Engineer: The target is a protein known here only as "Cytoplasmic protein", with this sequence: MSDLPELTDDATIIVAREGGMAFIPGLRAERRFMLGELPAPEKERVCHALEQAMPLGEPEEKAAQVGSGDQRYFRIQIQYATRREVGTIVLLIPEQVAPPELQALWRDGK

The starting minibinder is: SKPLSEEEYKALRRKIARKALDLYVEVLLEAEEKGLSDKEVERLIDRFLRRIRDELMKEFEGFDEEEVREVIRMLAKASKKMIPKNFRRNQ

Structure prediction before any mutation:
Amino acid sequence: MSDLPELTDDATIIVAREGGMAFIPGLRAERRFMLGELPAPEKERVCHALEQAMPLGEPEEKAAQVGSGDQRYFRIQIQYATRREVGTIVLLIPEQVAPPELQALWRDGK
Amino acid sequence: SKPLSEEEYKALRRKIARKALDLYVEVLLEAEEKGLSDKEVERLIDRFLRRIRDELMKEFEGFDEEEVREVIRMLAKASKKMIPKNFRRNQ
């Protein structure tokens, strides 16, 4: 079903909306948080949104294609740890196919 | 020196994750403000990671030094993976 690894409280998530005519990367364009700083109901919503996002994501090297024609897309970066290893997942999700929960995750964190 | 308990190990990982987020913000702000090259960003990251390492080694003094250094090495590796790709500009 999902290929999202088990996330622990020290998992770090960055969600940004990129692309578009006047996009400028920066702190205002993204939400950044550690999973453990969220209340349990919000943590569940985040994990659910990430699980929905995994099959929809394009790899990072396709950013030019995903953002072509001034299209906006979400960049999701997940740093996670298993045992003594740290892994990173990067997903680019076109805005037009992003589930509402993912859009809310970015919007509500401002 | 003593080994990290499971609880201490989790606490160290959480602290590293928080410091990595802080580092990400500091690097992003300076790189964007000054228009830093990839090499300059890498040097900046290394300076911040050395500071963080010194702080963590002091905070976890008394524990197995090699074990603490390994966890900090994971911080350095993870931060570099996250940071370089986050500075990509629009086309």
């Amino acid at each position: 079903m999902s290929d999202l690894p088990e996330l622990t409280d020290d998992a770090t998530i960055i969600v940004a909306r990129e692309g578009g005519m006047a996009f400028i990367p920066g702190l205002r364009a993204e939400r950044r948080f550690m999973l453990g700083e969220l209340p349990a109901p919000e943590k569940e919503r985040v994990c659910h949104a990430l699980e929905q996002a995994m099959p929809l994501g394009e790899p990072e090297e396709k950013a030019a294609q995903v953002g072509s024609g001034d299209q906006r897309y979400f960049r999701i970066q997940i740093q996670y740890a298993t045992r003594r290893e740290v892994g990173t997942i990067v997903l680019l999700i076109p805005e037009q196919v992003a589930p509402p929960e993912l859009q809310a995750l970015w919007r509500d964190g401002k | 020196s003593k080994p990290l308990s499971e609880e201490e190990y989790k606490a160290l990982r959480r602290k590293i994750a928080r410091k990595a987020l802080d580092l990400y913000v500091e690097v992003l702000l300076e790189a964007e403000e000054k228009g830093l090259s990839d090499k300059e960003v890498e040097r900046l990251i290394d300076r911040f990671l050395r500071r963080i390492r010194d702080e963590l080694m002091k905070e976890f003094e008394g524990f197995d030094e090699e074990e603490v250094r390994e966890v900090i090495r994971m911080l350095a590796k993870a931060s570099k993976k996250m940071i370089p790709k986050n500075f990509r500009r629009n086309q």

Every structure and binding effect we discuss is computed, and nothing has been measured.

The first round is A17S, in the binder's first helix. What happens?

Analyst: It is predicted to be helpful. Ala17 rests against the target's Asp10 and Met34. Serine keeps those contacts and adds a hydrogen bond to the backbone of Asp10, probably a useful gain for very little extra bulk. Ser17 joins the incumbent, our best design so far.

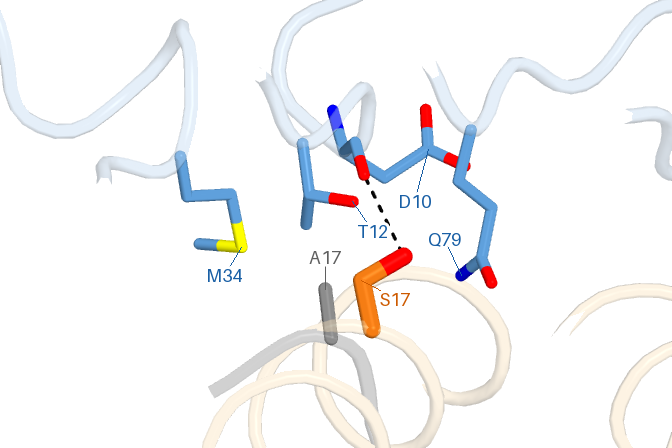
A17S beside the target's Asp10 and Met34, with the old side chain gray, the new one orange and target residues blue. Throughout, dashed lines are the polar contacts of just the one model drawn; the text counts only contacts that most of the models share.

Engineer: What about R13V, one helical turn earlier?

Analyst: That is predicted to be very harmful. Arg13 lies against the target's Asp10 and Ala81 and forms a salt bridge with Asp10. Valine is short and uncharged, and with it the binder has no reliable placement.

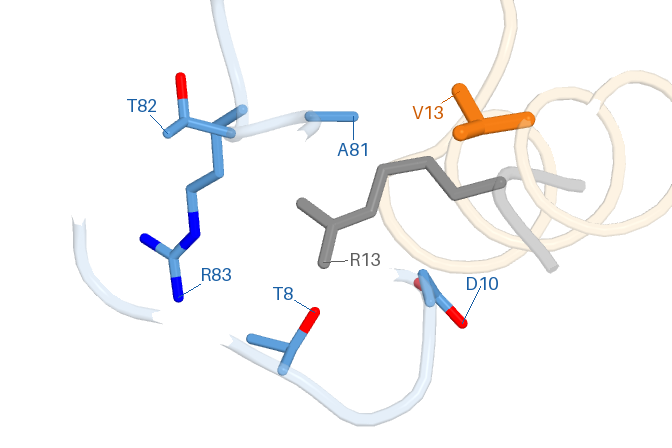
R13V near the target's Asp10 and Ala81.

Engineer: And E67A, in the third helix?

Analyst: Harmful, the prediction says. Glu67 pairs with the target's Arg84, a salt bridge alanine cannot make. The modelled complex becomes uncertain, which suggests this charge helps hold the helix by the target's loop.

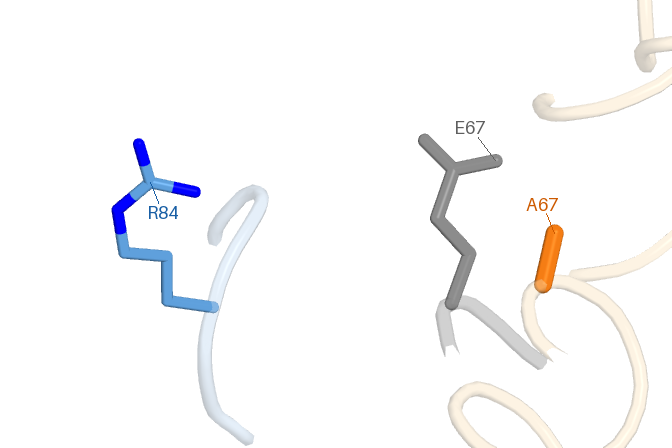
E67A with the target's Arg84.

Engineer: How does R13Y do?

Analyst: Tyrosine is predicted to do serious harm, and no dependable arrangement emerges. It offers more reach than valine but still no positive charge for the target's Asp10, so size alone seems insufficient.

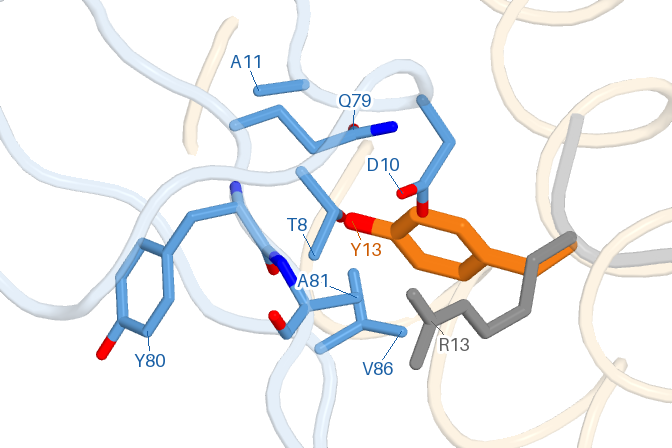
R13Y laid onto the earlier design's pose, near the target's Asp10 and Ala81.

Engineer: Next is L75M, in the third helix.

Analyst: This swap is predicted to be helpful. Leu75 only grazes the target's Gln79, whereas methionine settles against Val86 on a target strand. Its flexible, unbranched chain may reach that nonpolar surface more easily. The incumbent now carries Ser17 and Met75.

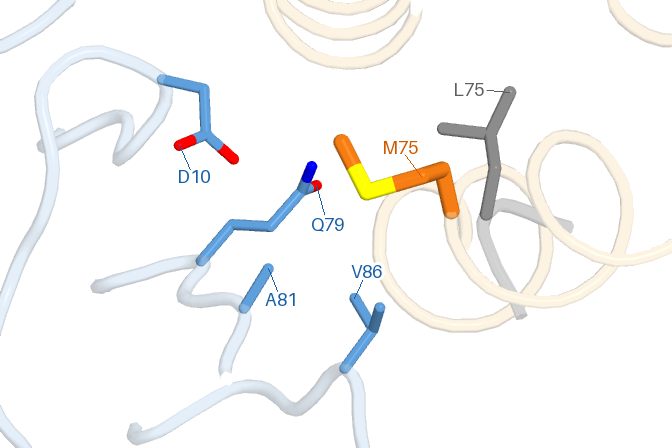
L75M near the target's Gln79 and Val86.

Engineer: What does Y9F do, early in the first helix?

Analyst: It comes out as harmful in the prediction. Tyr9 brushes the target's Thr82, while phenylalanine leans on Arg83. Those contacts don't explain the loss, though removing the hydroxyl takes away a possible hydrogen bond to this polar loop.

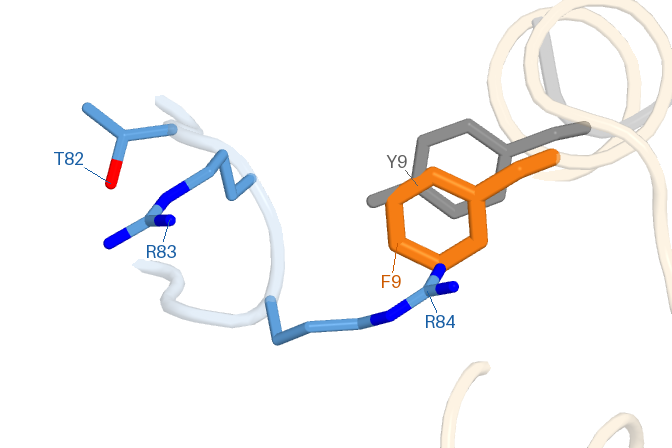
Y9F beside the target's Thr82 and Arg83.

Engineer: And I83S, in the third helix?

Analyst: The predicted effect is severely harmful. Ile83 makes only glancing contact with the target's Gln77, yet serine leaves the binder's position unresolved. So light a contact hardly accounts for that; isoleucine may support the binder's own fold.

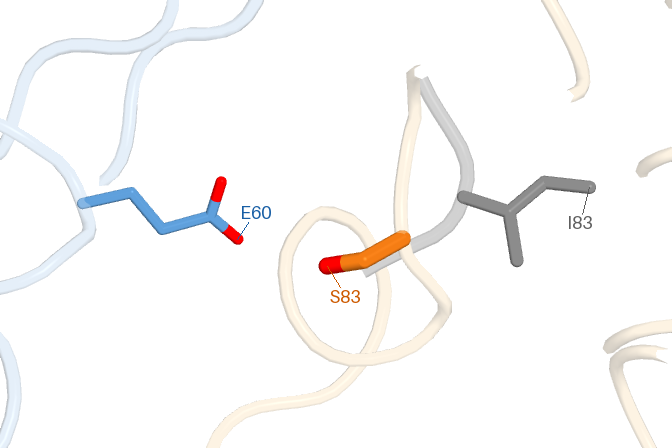
I83S laid onto the earlier design's pose, with the target's Glu60.

Engineer: What if S17A restores the original alanine?

Analyst: Going back is predicted to be harmful. Alanine still touches the target's Asp10 and Met34 but loses the backbone hydrogen bond. The binder's Arg18 also replaces its Leu21 against Met34. With Met75 present, the serine hydroxyl still appears valuable.

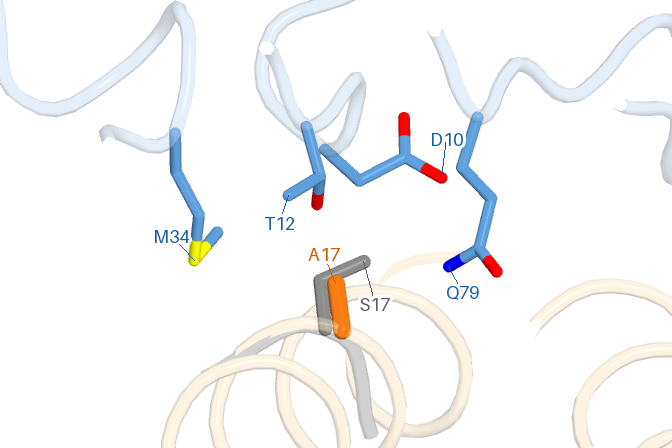
S17A beside the target's Asp10 and Met34.

Engineer: How about R13H?

Analyst: Histidine is predicted to be highly harmful, with no trustworthy binding arrangement. It is shorter than arginine and mostly neutral. Like valine and tyrosine, it probably cannot replace the salt bridge to the target's Asp10.

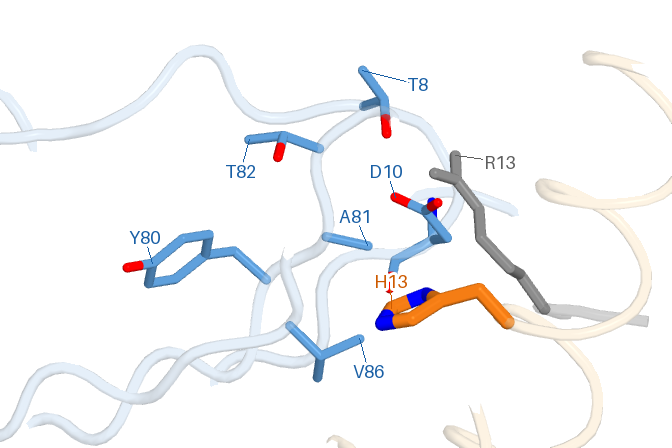
R13H near the target's Asp10 and Ala81.

Engineer: What comes of M74E, in the third helix?

Analyst: A harmful change is predicted. Met74 covers the target's Val86, but glutamate finds no lasting partner, and the binder's Leu21 loses the target's Met34. A charged group is presumably a poor match for valine's nonpolar surface.

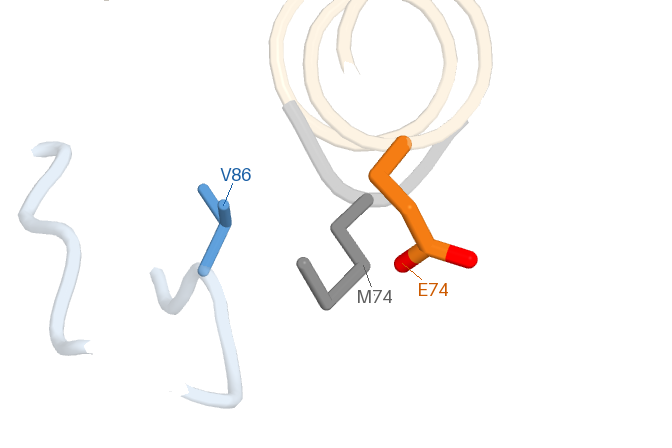
M74E with the target's Val86.

Engineer: And E32L, further along the first helix?

Analyst: That is also predicted to be harmful. Glu32 has no persistent target contact, and leucine merely skims the target's Pro25 and Gly26. The binder's Tyr9 gains a hydrogen bond to the backbone of the target's Arg83, but its Ser17 and Leu21 stop nestling against Asp10 and Met34, respectively. Those losses may outweigh the gains.

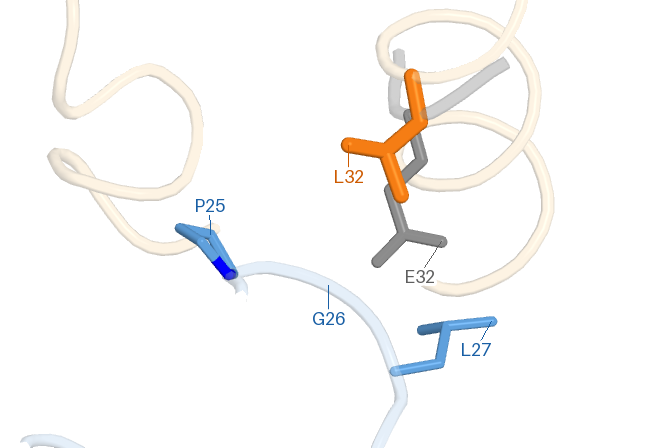
E32L near the target's Pro25 and Gly26.

Engineer: What about Y24T, in the same helix?

Analyst: The prediction is strongly harmful. Tyr24 lies across the target's Ile14, Glu30 and Arg32 and hydrogen-bonds to Glu30. Threonine, probably too short, holds none of these. The binder's Ser17 and Leu29 also lose their close fit with the target's Asp10 and Leu27, respectively.

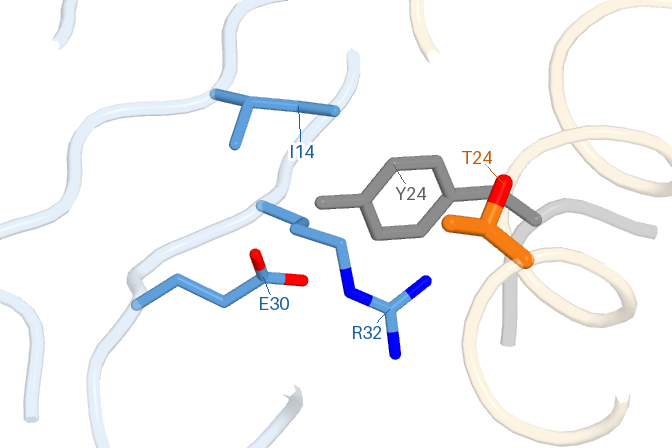
Y24T near the target's Ile14, Glu30 and Arg32.

Engineer: How does E32W fare?

Analyst: It is predicted to be harmful, even though tryptophan reaches the target's Pro25 where glutamate had no stable partner. The contacts leave this unexplained. As leucine also loses, this edge position may simply suit a polar residue.

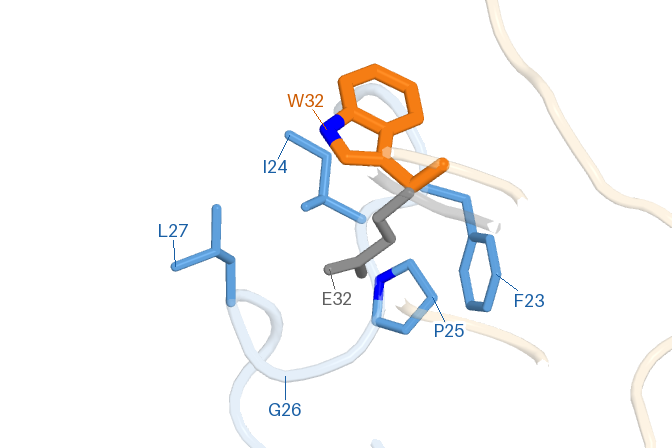
E32W beside the target's Pro25.

Engineer: And L21A, midway along the first helix?

Analyst: Expect great harm, going by the prediction. Leu21 sits against Thr12, Phe33 and Met34 on the target's strands. Alanine likely leaves that space unfilled, and the binder no longer docks convincingly.

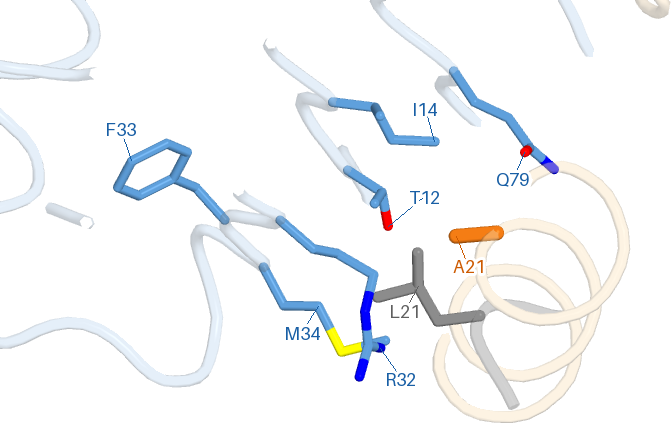
L21A near the target's Thr12, Phe33 and Met34.

Engineer: What does N86L do, in the third helix?

Analyst: It is predicted to be very harmful. Asn86 just brushes the target's Arg75, and with leucine the docking becomes uncertain. That faint contact explains little, although a greasy side chain may suit these polar surroundings badly.

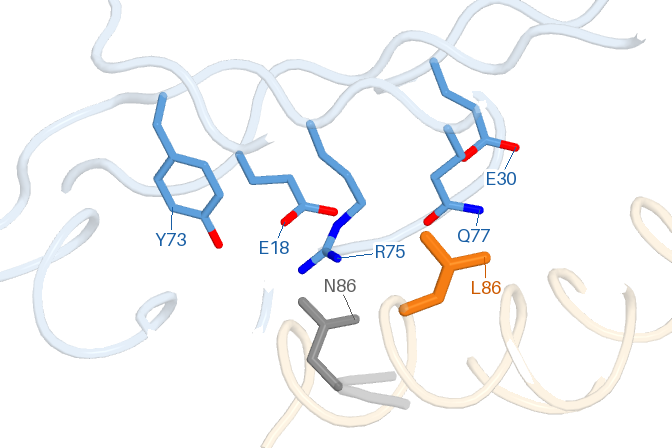
N86L laid onto the earlier design's pose, near the target's Arg75 and Gln77.

Engineer: What about Y24F?

Analyst: Phenylalanine is predicted to be markedly harmful. It cannot hydrogen-bond to the target's Glu30, and it loses tyrosine's other contacts too. The binder's Leu21 shifts from the target's Met34 to Arg32, its Met82 meets the target's Thr12, and its Ser17 eases off Asp10. Taken with threonine, this suggests the position needs both ring and hydroxyl.

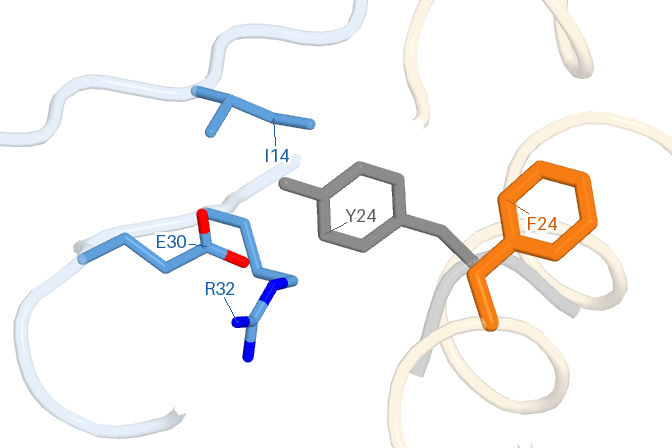
Y24F near the target's Ile14, Glu30 and Arg32.

Engineer: And L21F?

Analyst: Severe harm is predicted, with no credible placement. Phenylalanine is hydrophobic, but its rigid ring may not fit where leucine meets the target's Thr12, Phe33 and Met34. Alanine fares badly too, so the site appears selective about size and shape.

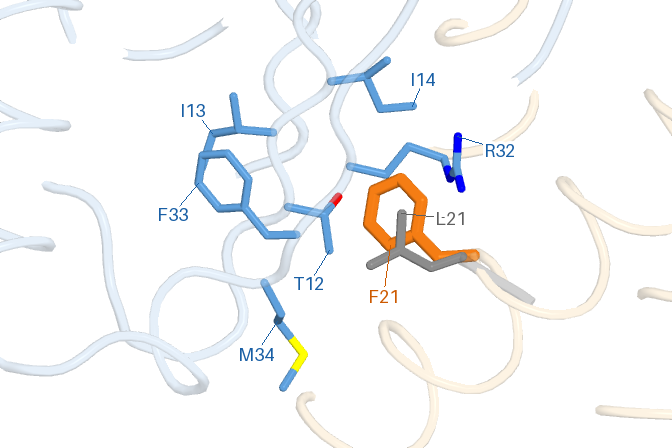
L21F laid onto the earlier design's pose, near the target's Thr12, Phe33 and Met34.

Engineer: How does S17Y turn out?

Analyst: This one is predicted to be very harmful, leaving the complex poorly defined. Serine fits closely against the target's Asp10 and Met34. Tyrosine keeps a hydroxyl, but on a ring that is probably too large for a space accepting alanine or serine.

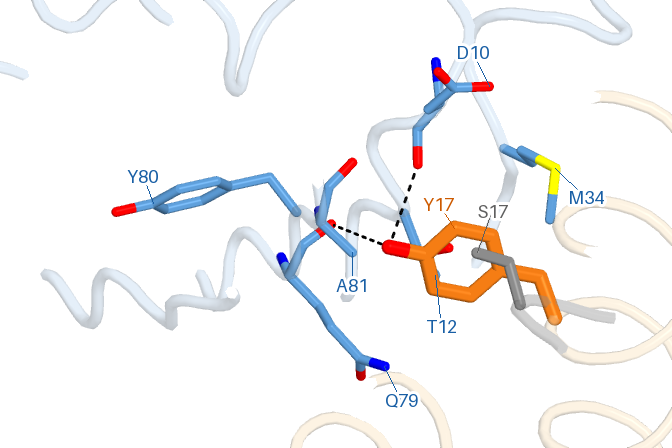
S17Y near the target's Asp10 and Met34.

Engineer: What about P84M, in the third helix?

Analyst: It is predicted to be very helpful, although neither proline nor methionine keeps contact with the target. Elsewhere, the binder's Glu6 gains a salt bridge to the target's Arg83, its Arg13 hydrogen-bonds to the backbone of Ala81, and its Arg14 meets Asp9. The binder's Leu21 leaves the target's Met34, while its Ala78 loses contact with Gln79 and a backbone hydrogen bond to Thr88. Proline disrupts helices, so replacing it may let this one settle and reseat the binder. Met84 enters the incumbent.

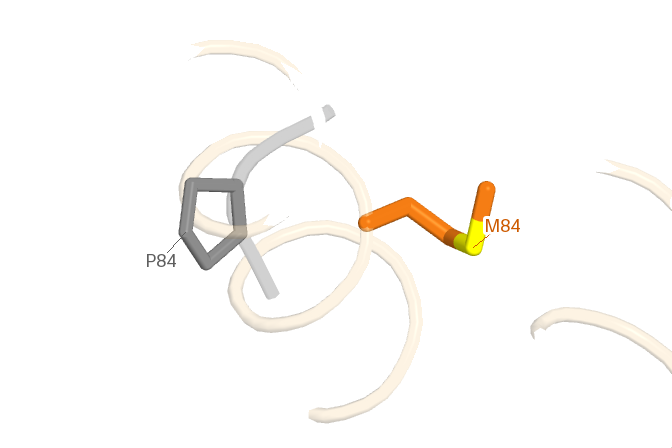
P84M with the old binder laid onto the new pose, and no target residue close enough to be drawn.

Engineer: Which design is best overall?

Analyst: The one carrying A17S, L75M and P84M. It is predicted to be far better than the start, with a confidently modelled interface. Its sequence is: SKPLSEEEYKALRRKISRKALDLYVEVLLEAEEKGLSDKEVERLIDRFLRRIRDELMKEFEGFDEEEVREVIRMMAKASKKMIMKNFRRNQ

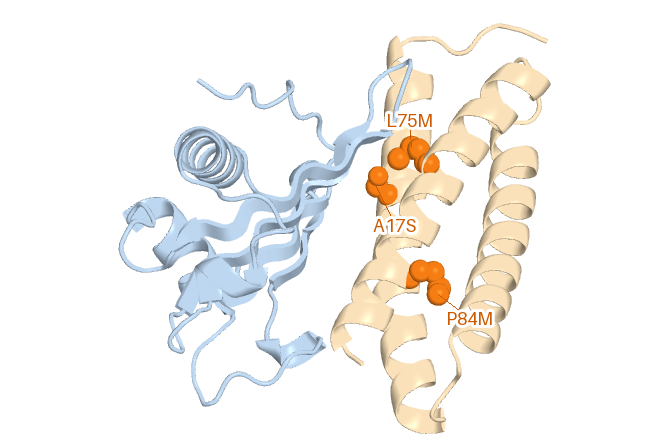
The whole final complex, with the target pale blue, the binder pale orange and side chains that differ from the start as orange spheres.

Engineer: So what does this target want from a binder?

Analyst: The predictions favor a first helix with well-matched side chains: arginine at 13 for the target's Asp10, a small serine at 17 for that residue's backbone, leucine at 21 against the strand bearing Phe33, and tyrosine at 24 to cover Ile14 and bond to Glu30. They also prefer tyrosine at 9, which in the final model hydrogen-bonds to the target's backbone at Thr82 and Arg83.

In the third helix, they favor methionine at 74 over the target's Val86, glutamate at 67 for the loop holding Arg83 and Arg84, and asparagine at 86, which ends up hydrogen-bonded to the target's Gln77. Methionine at 75 and 84 and isoleucine at 83 are preferred too, though none has a lasting target contact in the final model, so their value may lie in shaping the binder.

The predictions argue against removing the charge at binder positions 13 or 67, adding bulk at 17, resizing 21, dropping the hydroxyl at 9 or 24, and placing an acid at 74, hydrophobic residues at 32 or 86, or proline at 84.